Side-chain swaps in an antibody against a HicB antitoxin

The target is a type II toxin-antitoxin system HicB family antitoxin from the Terrabacteria group: MRRSVNVRLVPEEDGRWMAEVPALPGCVTWGNTKEQAIERIREAIELYLEVLTEEGKPIPEDYSLC

Starting Fv, numbered sequentially along each chain: VH: QVQLQESGPGLVKPSETLSLTCTVSGGSVIERGYLWGWIRQPPGKGLEWIGSIFRSGSTEYNPSLKSRVTISVDTSKNQFSLKMNSMTAADTAVYYCARARLHISPSFSFHSGLYFLYWGQGTLVTVSS VL: QSALTQPPSVSGAPGQRVAISCTGSSANIGGGLAVHWYQQLPRTAPKLLIYGNSNRASGVPDRFSGSQSGTSASLVITGLQPEDEADYFCQSFDLSLDAAVFGTGTKVTVL

The predicted pose of the binder on its target:
Amino acid sequence: MRRSVNVRLVPEEDGRWMAEVPALPGCVTWGNTKEQAIERIREAIELYLEVLTEEGKPIPEDYSLC
Amino acid sequence: QVQLQESGPGLVKPSETLSLTCTVSGGSVIERGYLWGWIRQPPGKGLEWIGSIFRSGSTEYNPSLKSRVTISVDTSKNQFSLKMNSMTAADTAVYYCARARLHISPSFSFHSGLYFLYWGQGTLVTVSS
Amino acid sequence: QSALTQPPSVSGAPGQRVAISCTGSSANIGGGLAVHWYQQLPRTAPKLLIYGNSNRASGVPDRFSGSQSGTSASLVITGLQPEDEADYFCQSFDLSLDAAVFGTGTKVTVL
Repeated sequence: MRRSVNVRLVPEEDGRWMAEVPALPGCVTWGNTKEQAIERIREAIELYLEVLTEEGKPIPEDYSLC
Repeated sequence: QVQLQESGPGLVKPSETLSLTCTVSGGSVIERGYLWGWIRQPPGKGLEWIGSIFRSGSTEYNPSLKSRVTISVDTSKNQFSLKMNSMTAADTAVYYCARARLHISPSFSFHSGLYFLYWGQGTLVTVSS
Repeated sequence: QSALTQPPSVSGAPGQRVAISCTGSSANIGGGLAVHWYQQLPRTAPKLLIYGNSNRASGVPDRFSGSQSGTSASLVITGLQPEDEADYFCQSFDLSLDAAVFGTGTKVTVL
């Protein structure tokens, strides 16, 4: 069973959008639009968690069950 | 071990569409924790990232090529493919497919952790009348 | 003008140390985006050497090392050997170009 994660979206001074997941250190991306940043962070979260699982590393508690 | 092999025509006429396929063996195109990319290298020159595809089917393209490029995956054949429209002589290059992986670090952003760990041997594509 | 610039060539005698610079900007290396390094032997595909600035890929000898400082990165080869004669490329991501970018390449010659 999957839980939602909190995504932080921050507009940048140059018009880009930063997206990050505080519960997943280093899970940060950018987009030229808010919508692109949201799509990129969704793929980033999925890949990040898949790599943790393959490497046998624990899934952060805030994500898996909250 | 995972192996990648490019296949497709070695010669393409100007204005035509390039179509290349990467066949993956020893692993799966939908294997968790990986994504797949196309990179090219003009003869005697440097490397240029064309685009990548996630196991979900979502794609990311080099903005300089995005209008002409489509990357797709065929899970039934364990392949992923590149189509590039409107080829010109400037597109003559060795084309590589590659498997990419994410290095996880609290110190790095997501995009910066992506690297290409396994490469195909490459296929030369010449654009000539 | 390339987003990541490398010297066109460096050379050294067997057993010596060579260093290859990869010079970027605040849009890539200087913005905290990691650097990866590839070796390309003549007429072959690139092979991953270093990922995430300093991590050696599986099977890469410990005489290869990577580091990052400011807007630049460095690949160092100690104990240079004849089989190290190859082209070397750095790679990062550029926020301004919104793309993975490779350096201009450095040919290492073993004298």

All structures and effects described here are a model's predictions, unverified by measurement.

1. Q: Is VH Phe54Leu/Arg55Tyr/Phe110Leu predicted to bind more tightly or more loosely than its parent, the starting design? A: More loosely. In the parent, VH Phe54 rests on target Glu43, VH Arg55 forms a salt bridge with target Glu50, and VH Phe110 lies against target Ala44 and Leu47. The variant cannot be placed reliably, but losing a positive charge beside an acidic helix is a plausible cost.

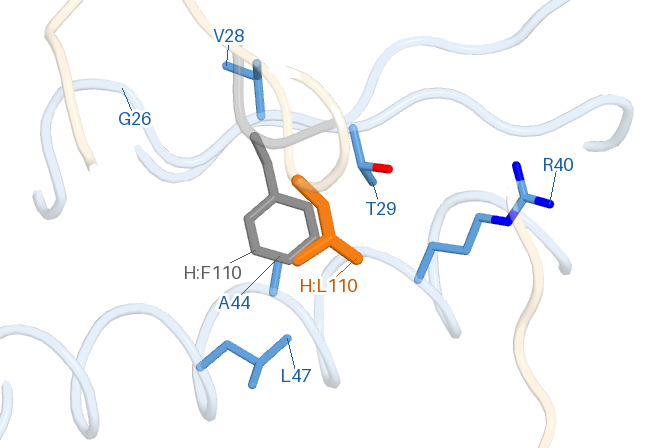
VH Phe110Leu near target Val28, Ala44 and Leu47, with the old side chain gray, the new one orange and target residues blue. Throughout, dashed lines are the polar contacts of just the one model drawn; the discussion ignores those that don't recur across predictions.

2. Q: Does predicted binding survive VH Gly33Met/Leu35Tyr/Ser105Arg intact? A: No, it weakens greatly. VH Gly33 in CDR-H1 hydrogen-bonds to target Glu50 through its backbone, while VH Leu35 grazes target Leu47 and VH Ser105 skims target Pro25 and Gly26. Every replacement is larger, so crowding may explain why no dependable pose emerges.

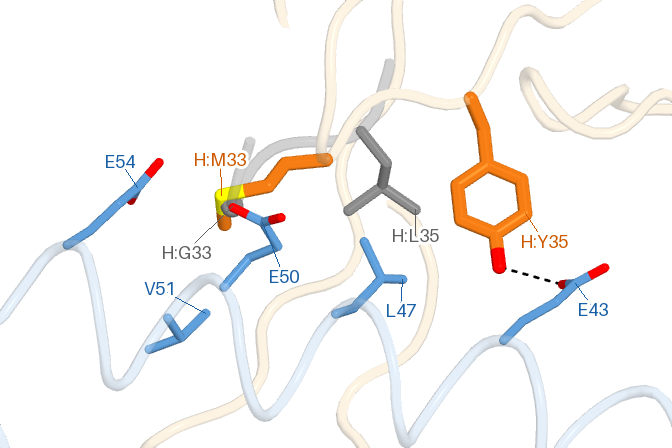
VH Gly33Met/Leu35Tyr near target Leu47, Glu50 and Val51.

3. Q: Is VH Phe108Pro/Phe110Lys/His111Tyr a predicted gain, a loss or neutral for binding? A: A large loss. This stretch of CDR-H3 meets a target strand, with VH Phe110 pairing backbones with target Val28 and VH His111 hydrogen-bonding to target Thr29. VH Phe108 only brushes target Gly26, but proline there could distort the loop. The pose is uncertain, and no swap is isolated.

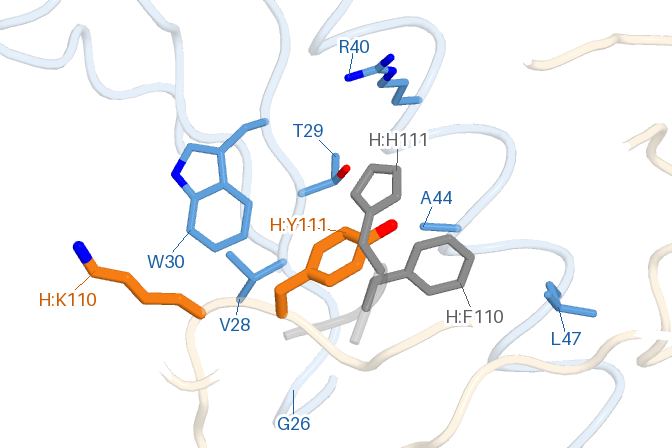
VH Phe110Lys/His111Tyr laid onto the parent's pose, near target Val28, Thr29 and Trp30.

4. Q: Should VH Gly33Ser/Phe110Ile with VL Asp98Met bind more tightly or more loosely? A: Neither; it is expected to bind about as well. VH Ser33 keeps the backbone bond to target Glu50. VH Ile110 still touches target Ala44 but lets go of Val28 and Leu47, and VH Leu35 and Phe54 now cover that leucine. VL Met98 trades a salt bridge with target Arg40 for packing on Trp30. The changes seem to cancel, and the parent stays.

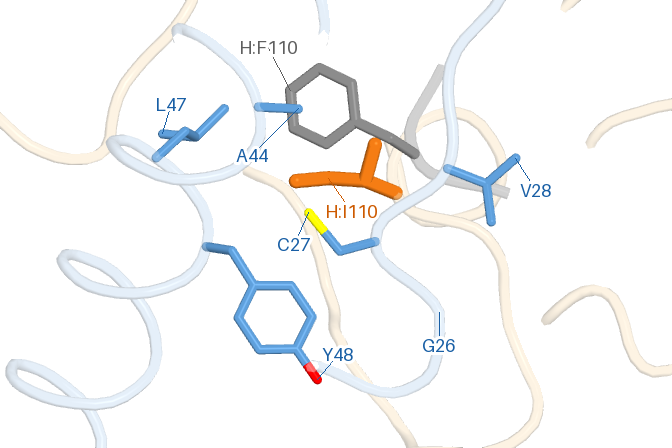
VH Phe110Ile near target Val28, Ala44 and Leu47.

5. Q: Does modelled binding come through VH Ser56Tyr/Leu102Ile/Ile104Asp intact? A: No, it falls sharply. VH Leu102 and Ile104 cover a hydrophobic patch of target Leu47, Tyr48, Val51 and Leu52, and VH Ser56 hydrogen-bonds to target Glu43. The variant has no trustworthy pose, though burying aspartate against that patch would probably be costly.

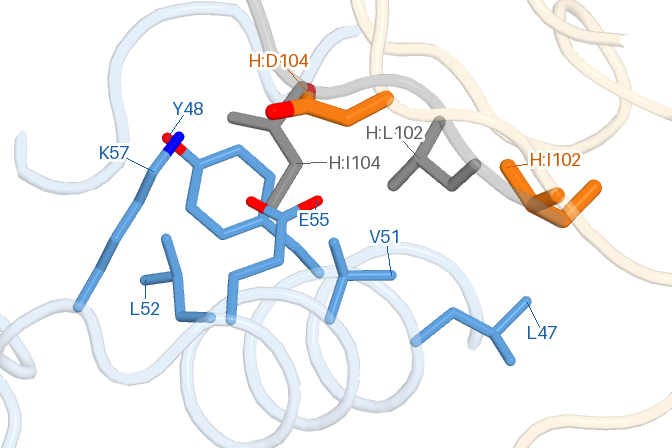
VH Leu102Ile/Ile104Asp near target Leu47, Tyr48, Val51 and Leu52.

6. Q: Gain, loss or neutral: what is the binding prediction for VH Gly33Asn/Phe110Tyr? A: Loss, by a wide margin, with no clear placement. Asparagine may crowd the close approach of VH Gly33 to target Glu50. Tyrosine also adds a hydroxyl where VH Phe110 meets the nonpolar target Ala44 and Leu47. Either could be responsible.

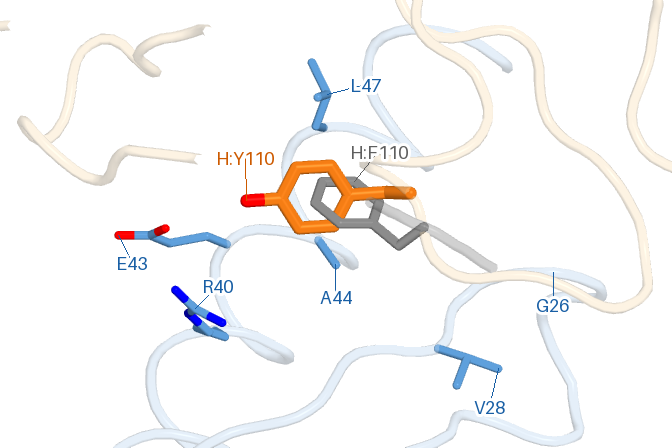
VH Phe110Tyr near target Val28, Ala44 and Leu47.

7. Q: Is VH Leu102Phe with VL Leu95Met/Asp98Ser expected to hold the target more tightly or more loosely? A: Much more loosely, and its position is unresolved. Phenylalanine may not fit where VH Leu102 sits on target Leu47 and Tyr48. The VL swaps also alter the side chain against target Trp30 and remove the charge paired with target Arg40.

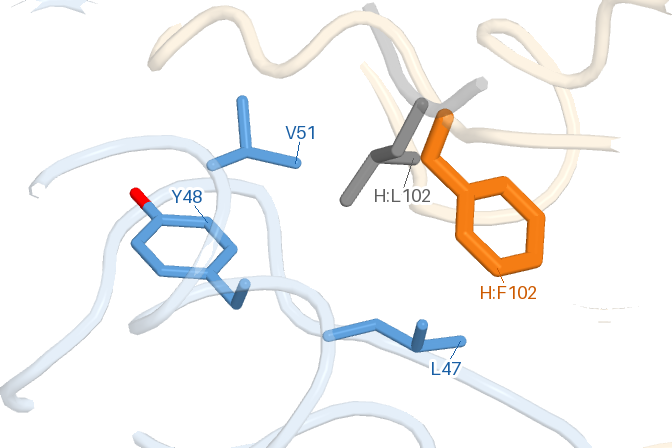
VH Leu102Phe near target Leu47, Tyr48 and Val51.

8. Q: Does predicted binding withstand VH Ser56Arg/Ile104Val/Phe110Ser? A: No, it weakens. Arginine might complement target Glu43, but it is far longer than the VH serine bonded there. The other swaps remove nonpolar surface facing target Tyr48, Val51 and Ala44. Without a reliable pose, both explanations are tentative.

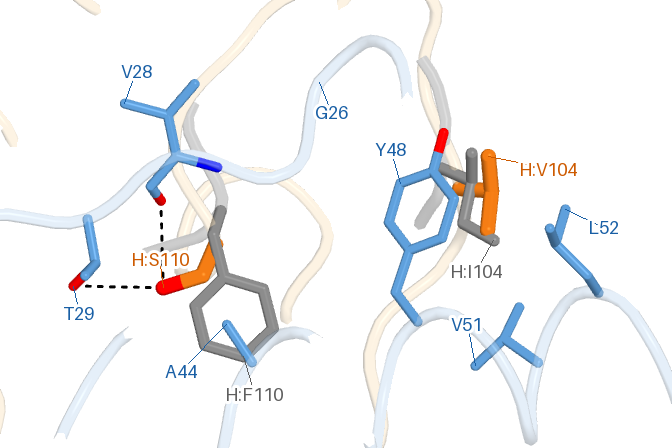
VH Ile104Val/Phe110Ser near target Ala44, Tyr48 and Val51.

9. Q: How would you label VH Arg55Lys with VL Asp98Thr for computed binding: gain, loss or neutral? A: Loss, with an uncertain pose. Both positions form salt bridges in the parent, VH Arg55 with target Glu50 and VL Asp98 with target Arg40. Round 4 gave up the latter without net harm, which casts suspicion on lysine: it keeps the charge but lacks arginine's reach and broad hydrogen-bonding group.

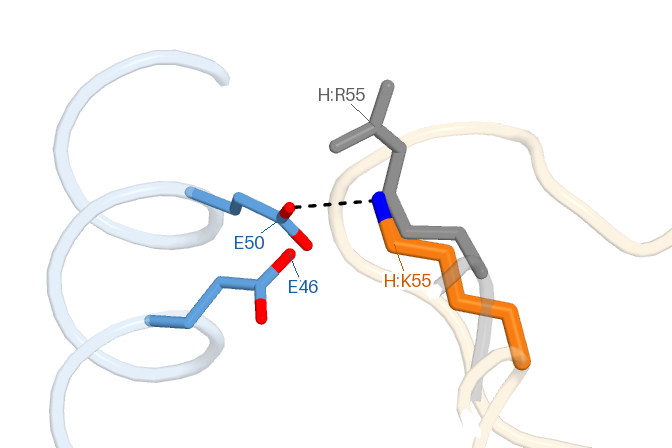
VH Arg55Lys near target Glu46 and Glu50.

10. Q: Would the model have VH Tyr34Met/Ser56Tyr bind more tightly or more loosely? A: More loosely. Methionine cannot reproduce the hydrogen bond from VH Tyr34 to target Glu54, and tyrosine may be too bulky where VH Ser56 meets target Glu43. No convincing pose is available to separate these effects.

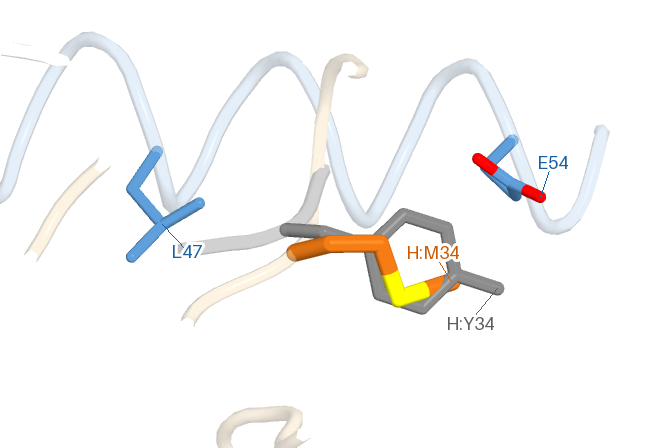
VH Tyr34Met near target Leu47 and Glu54.

11. Q: Does predicted binding survive VH Pro106Asp with VL Leu95Val? A: Yes, and it improves. VH residue 106 goes from packing on target Pro25 to merely skimming Pro25 and Gly26, while VL residue 95 leaves target Trp30 and grazes Arg16. VH Arg101 gains contact with target Val51, but packing on target Arg40 is lost. These contacts do not readily explain the improvement. This variant becomes the parent.

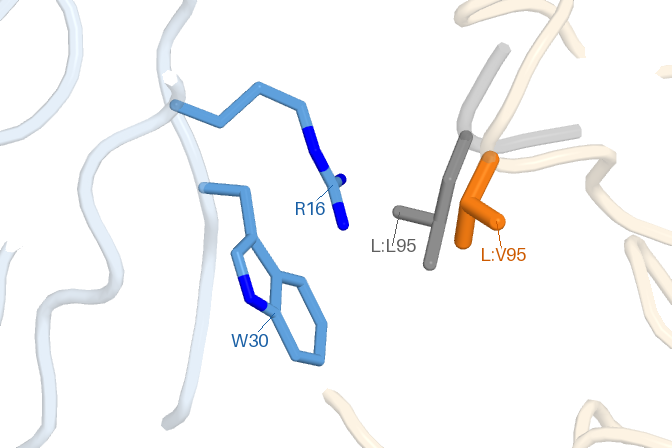
VL Leu95Val near target Arg16 and Trp30.

12. Q: Is VH Gly33Ala/Phe54Tyr/His111Tyr a gain, a loss or neutral in modelled binding? A: Gain. VH Ala33 keeps the backbone bond to target Glu50 and now nestles against Glu50, Val51 and Glu54, suggesting that a methyl group fills a small gap. VH Tyr54 stays on target Glu43. VH Tyr111 exchanges histidine's bond to target Thr29 for packing on Val28 and Trp30. The swaps share the credit, and all carry forward.

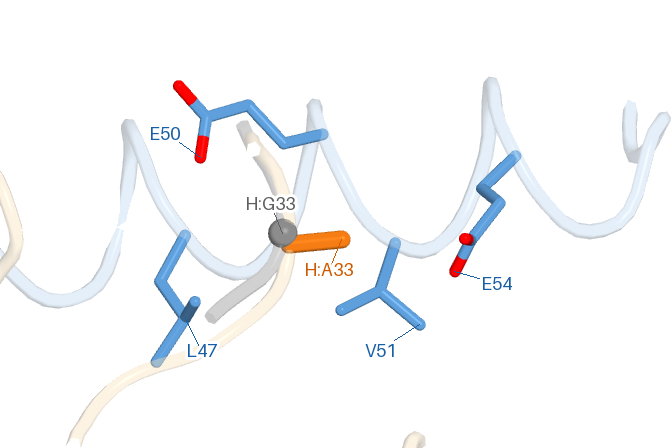
VH Gly33Ala near target Glu50, Val51 and Glu54.

13. Q: Is VH Ser107Asp/Phe110Lys with VL Leu33Phe predicted to bind more tightly or more loosely? A: More tightly. VL Phe33 in CDR-L1 packs on target Trp30 as leucine did, perhaps better with an aromatic ring. VH Asp107 has no lasting contact. VH Phe110 by now only grazes target Gly26, as does its replacement, which may be why lysine is tolerated here despite round 3. VH Ser105 gains a hydrogen bond to the backbone of target Pro25, while VH Tyr34 releases target Glu54. This is the new parent.

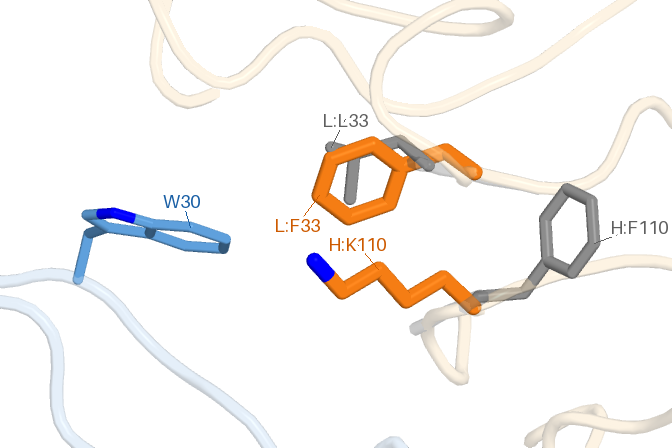
VL Leu33Phe and VH Phe110Lys, with target Trp30.

14. Q: Does expected binding stay intact through VH Ala33Gly with VL Phe33Leu/Val95Ile? A: No, it weakens. VH Gly33 retains its backbone bond but loses alanine's packing on the target helix, and VL Leu33 scarcely reaches target Trp30. VL Ile95, like valine in this parent, touches target Trp30 and bonds to Arg16 through its backbone. The two reversions are the likely cause, despite a new salt bridge from VL Asp98 to target Arg16.

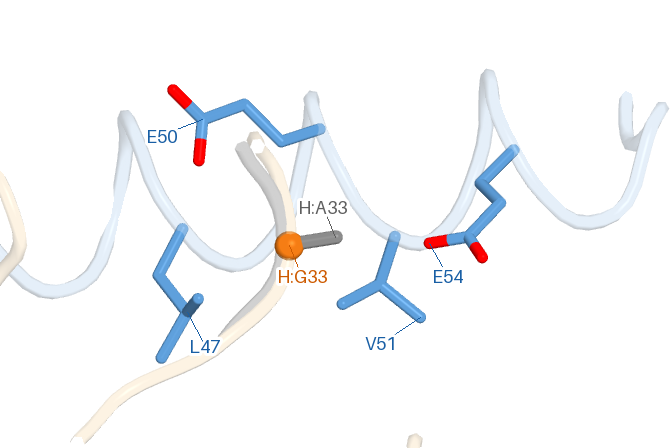
VH Ala33Gly near target Glu50, Val51 and Glu54.

15. Q: Gain, loss or neutral: where does predicted binding fall for VH Lys110Asn with VL Phe33Ser? A: Loss. VH Asn110 brushes target Gly26 just as lysine does, but VL Ser33 abandons target Trp30. The bond from VH Ser105 to target Pro25 also goes, and a new salt bridge from VH Asp106 to target Lys57 does not make up the difference. The missing aromatic ring is the likelier cause.

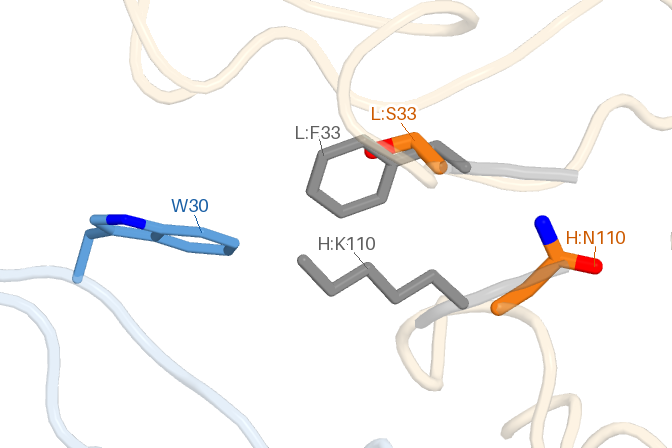
VH Lys110Asn and VL Phe33Ser, with target Trp30.

The best design comes from round 13 and is predicted to bind far better than the start, with a confidently modelled interface. It carries VH Gly33Ala/Phe54Tyr/Pro106Asp/Ser107Asp/Phe110Lys/His111Tyr and VL Leu33Phe/Leu95Val.

Final sequence: VH: QVQLQESGPGLVKPSETLSLTCTVSGGSVIERAYLWGWIRQPPGKGLEWIGSIYRSGSTEYNPSLKSRVTISVDTSKNQFSLKMNSMTAADTAVYYCARARLHISDDFSKYSGLYFLYWGQGTLVTVSS VL: QSALTQPPSVSGAPGQRVAISCTGSSANIGGGFAVHWYQQLPRTAPKLLIYGNSNRASGVPDRFSGSQSGTSASLVITGLQPEDEADYFCQSFDVSLDAAVFGTGTKVTVL

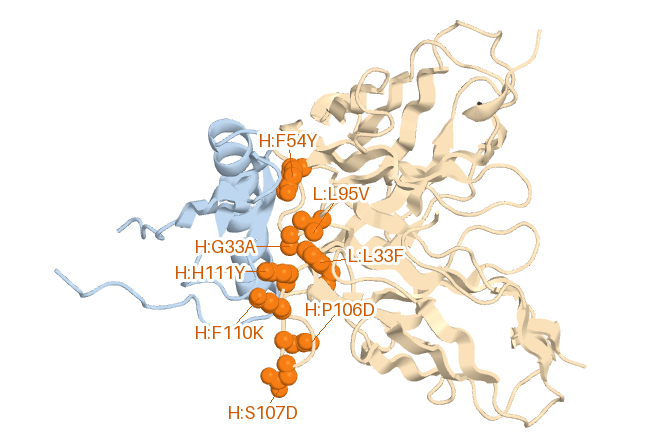
The final complex, with the target pale blue, the binder pale orange and side chains that differ from the start as orange spheres.

What does this target want? Since swaps always came in groups, each preference is an inference. The predictions favor covering its helix's nonpolar patch (Leu47, Tyr48 and Val51) with VH Leu102 and Ile104, and meeting its acidic Glu46, Glu50, Glu54 and Glu55 with VH Arg32, Arg55 and Arg101. They favor small side chains at close approaches: alanine at VH 33, and serine at VH 56 and 58 to bond with target Glu43. Around target Trp30 they favor aromatic rings, supplied by VL Phe33, VL Phe93 and VH Tyr111.

They disfavor anything much larger than alanine at VH 33, bulk at VH 56, charge at VH 104, replacing VH Arg55 or Leu102, and removing the ring at VL 33. What suits VH 110 appears to depend on how the surrounding loop sits.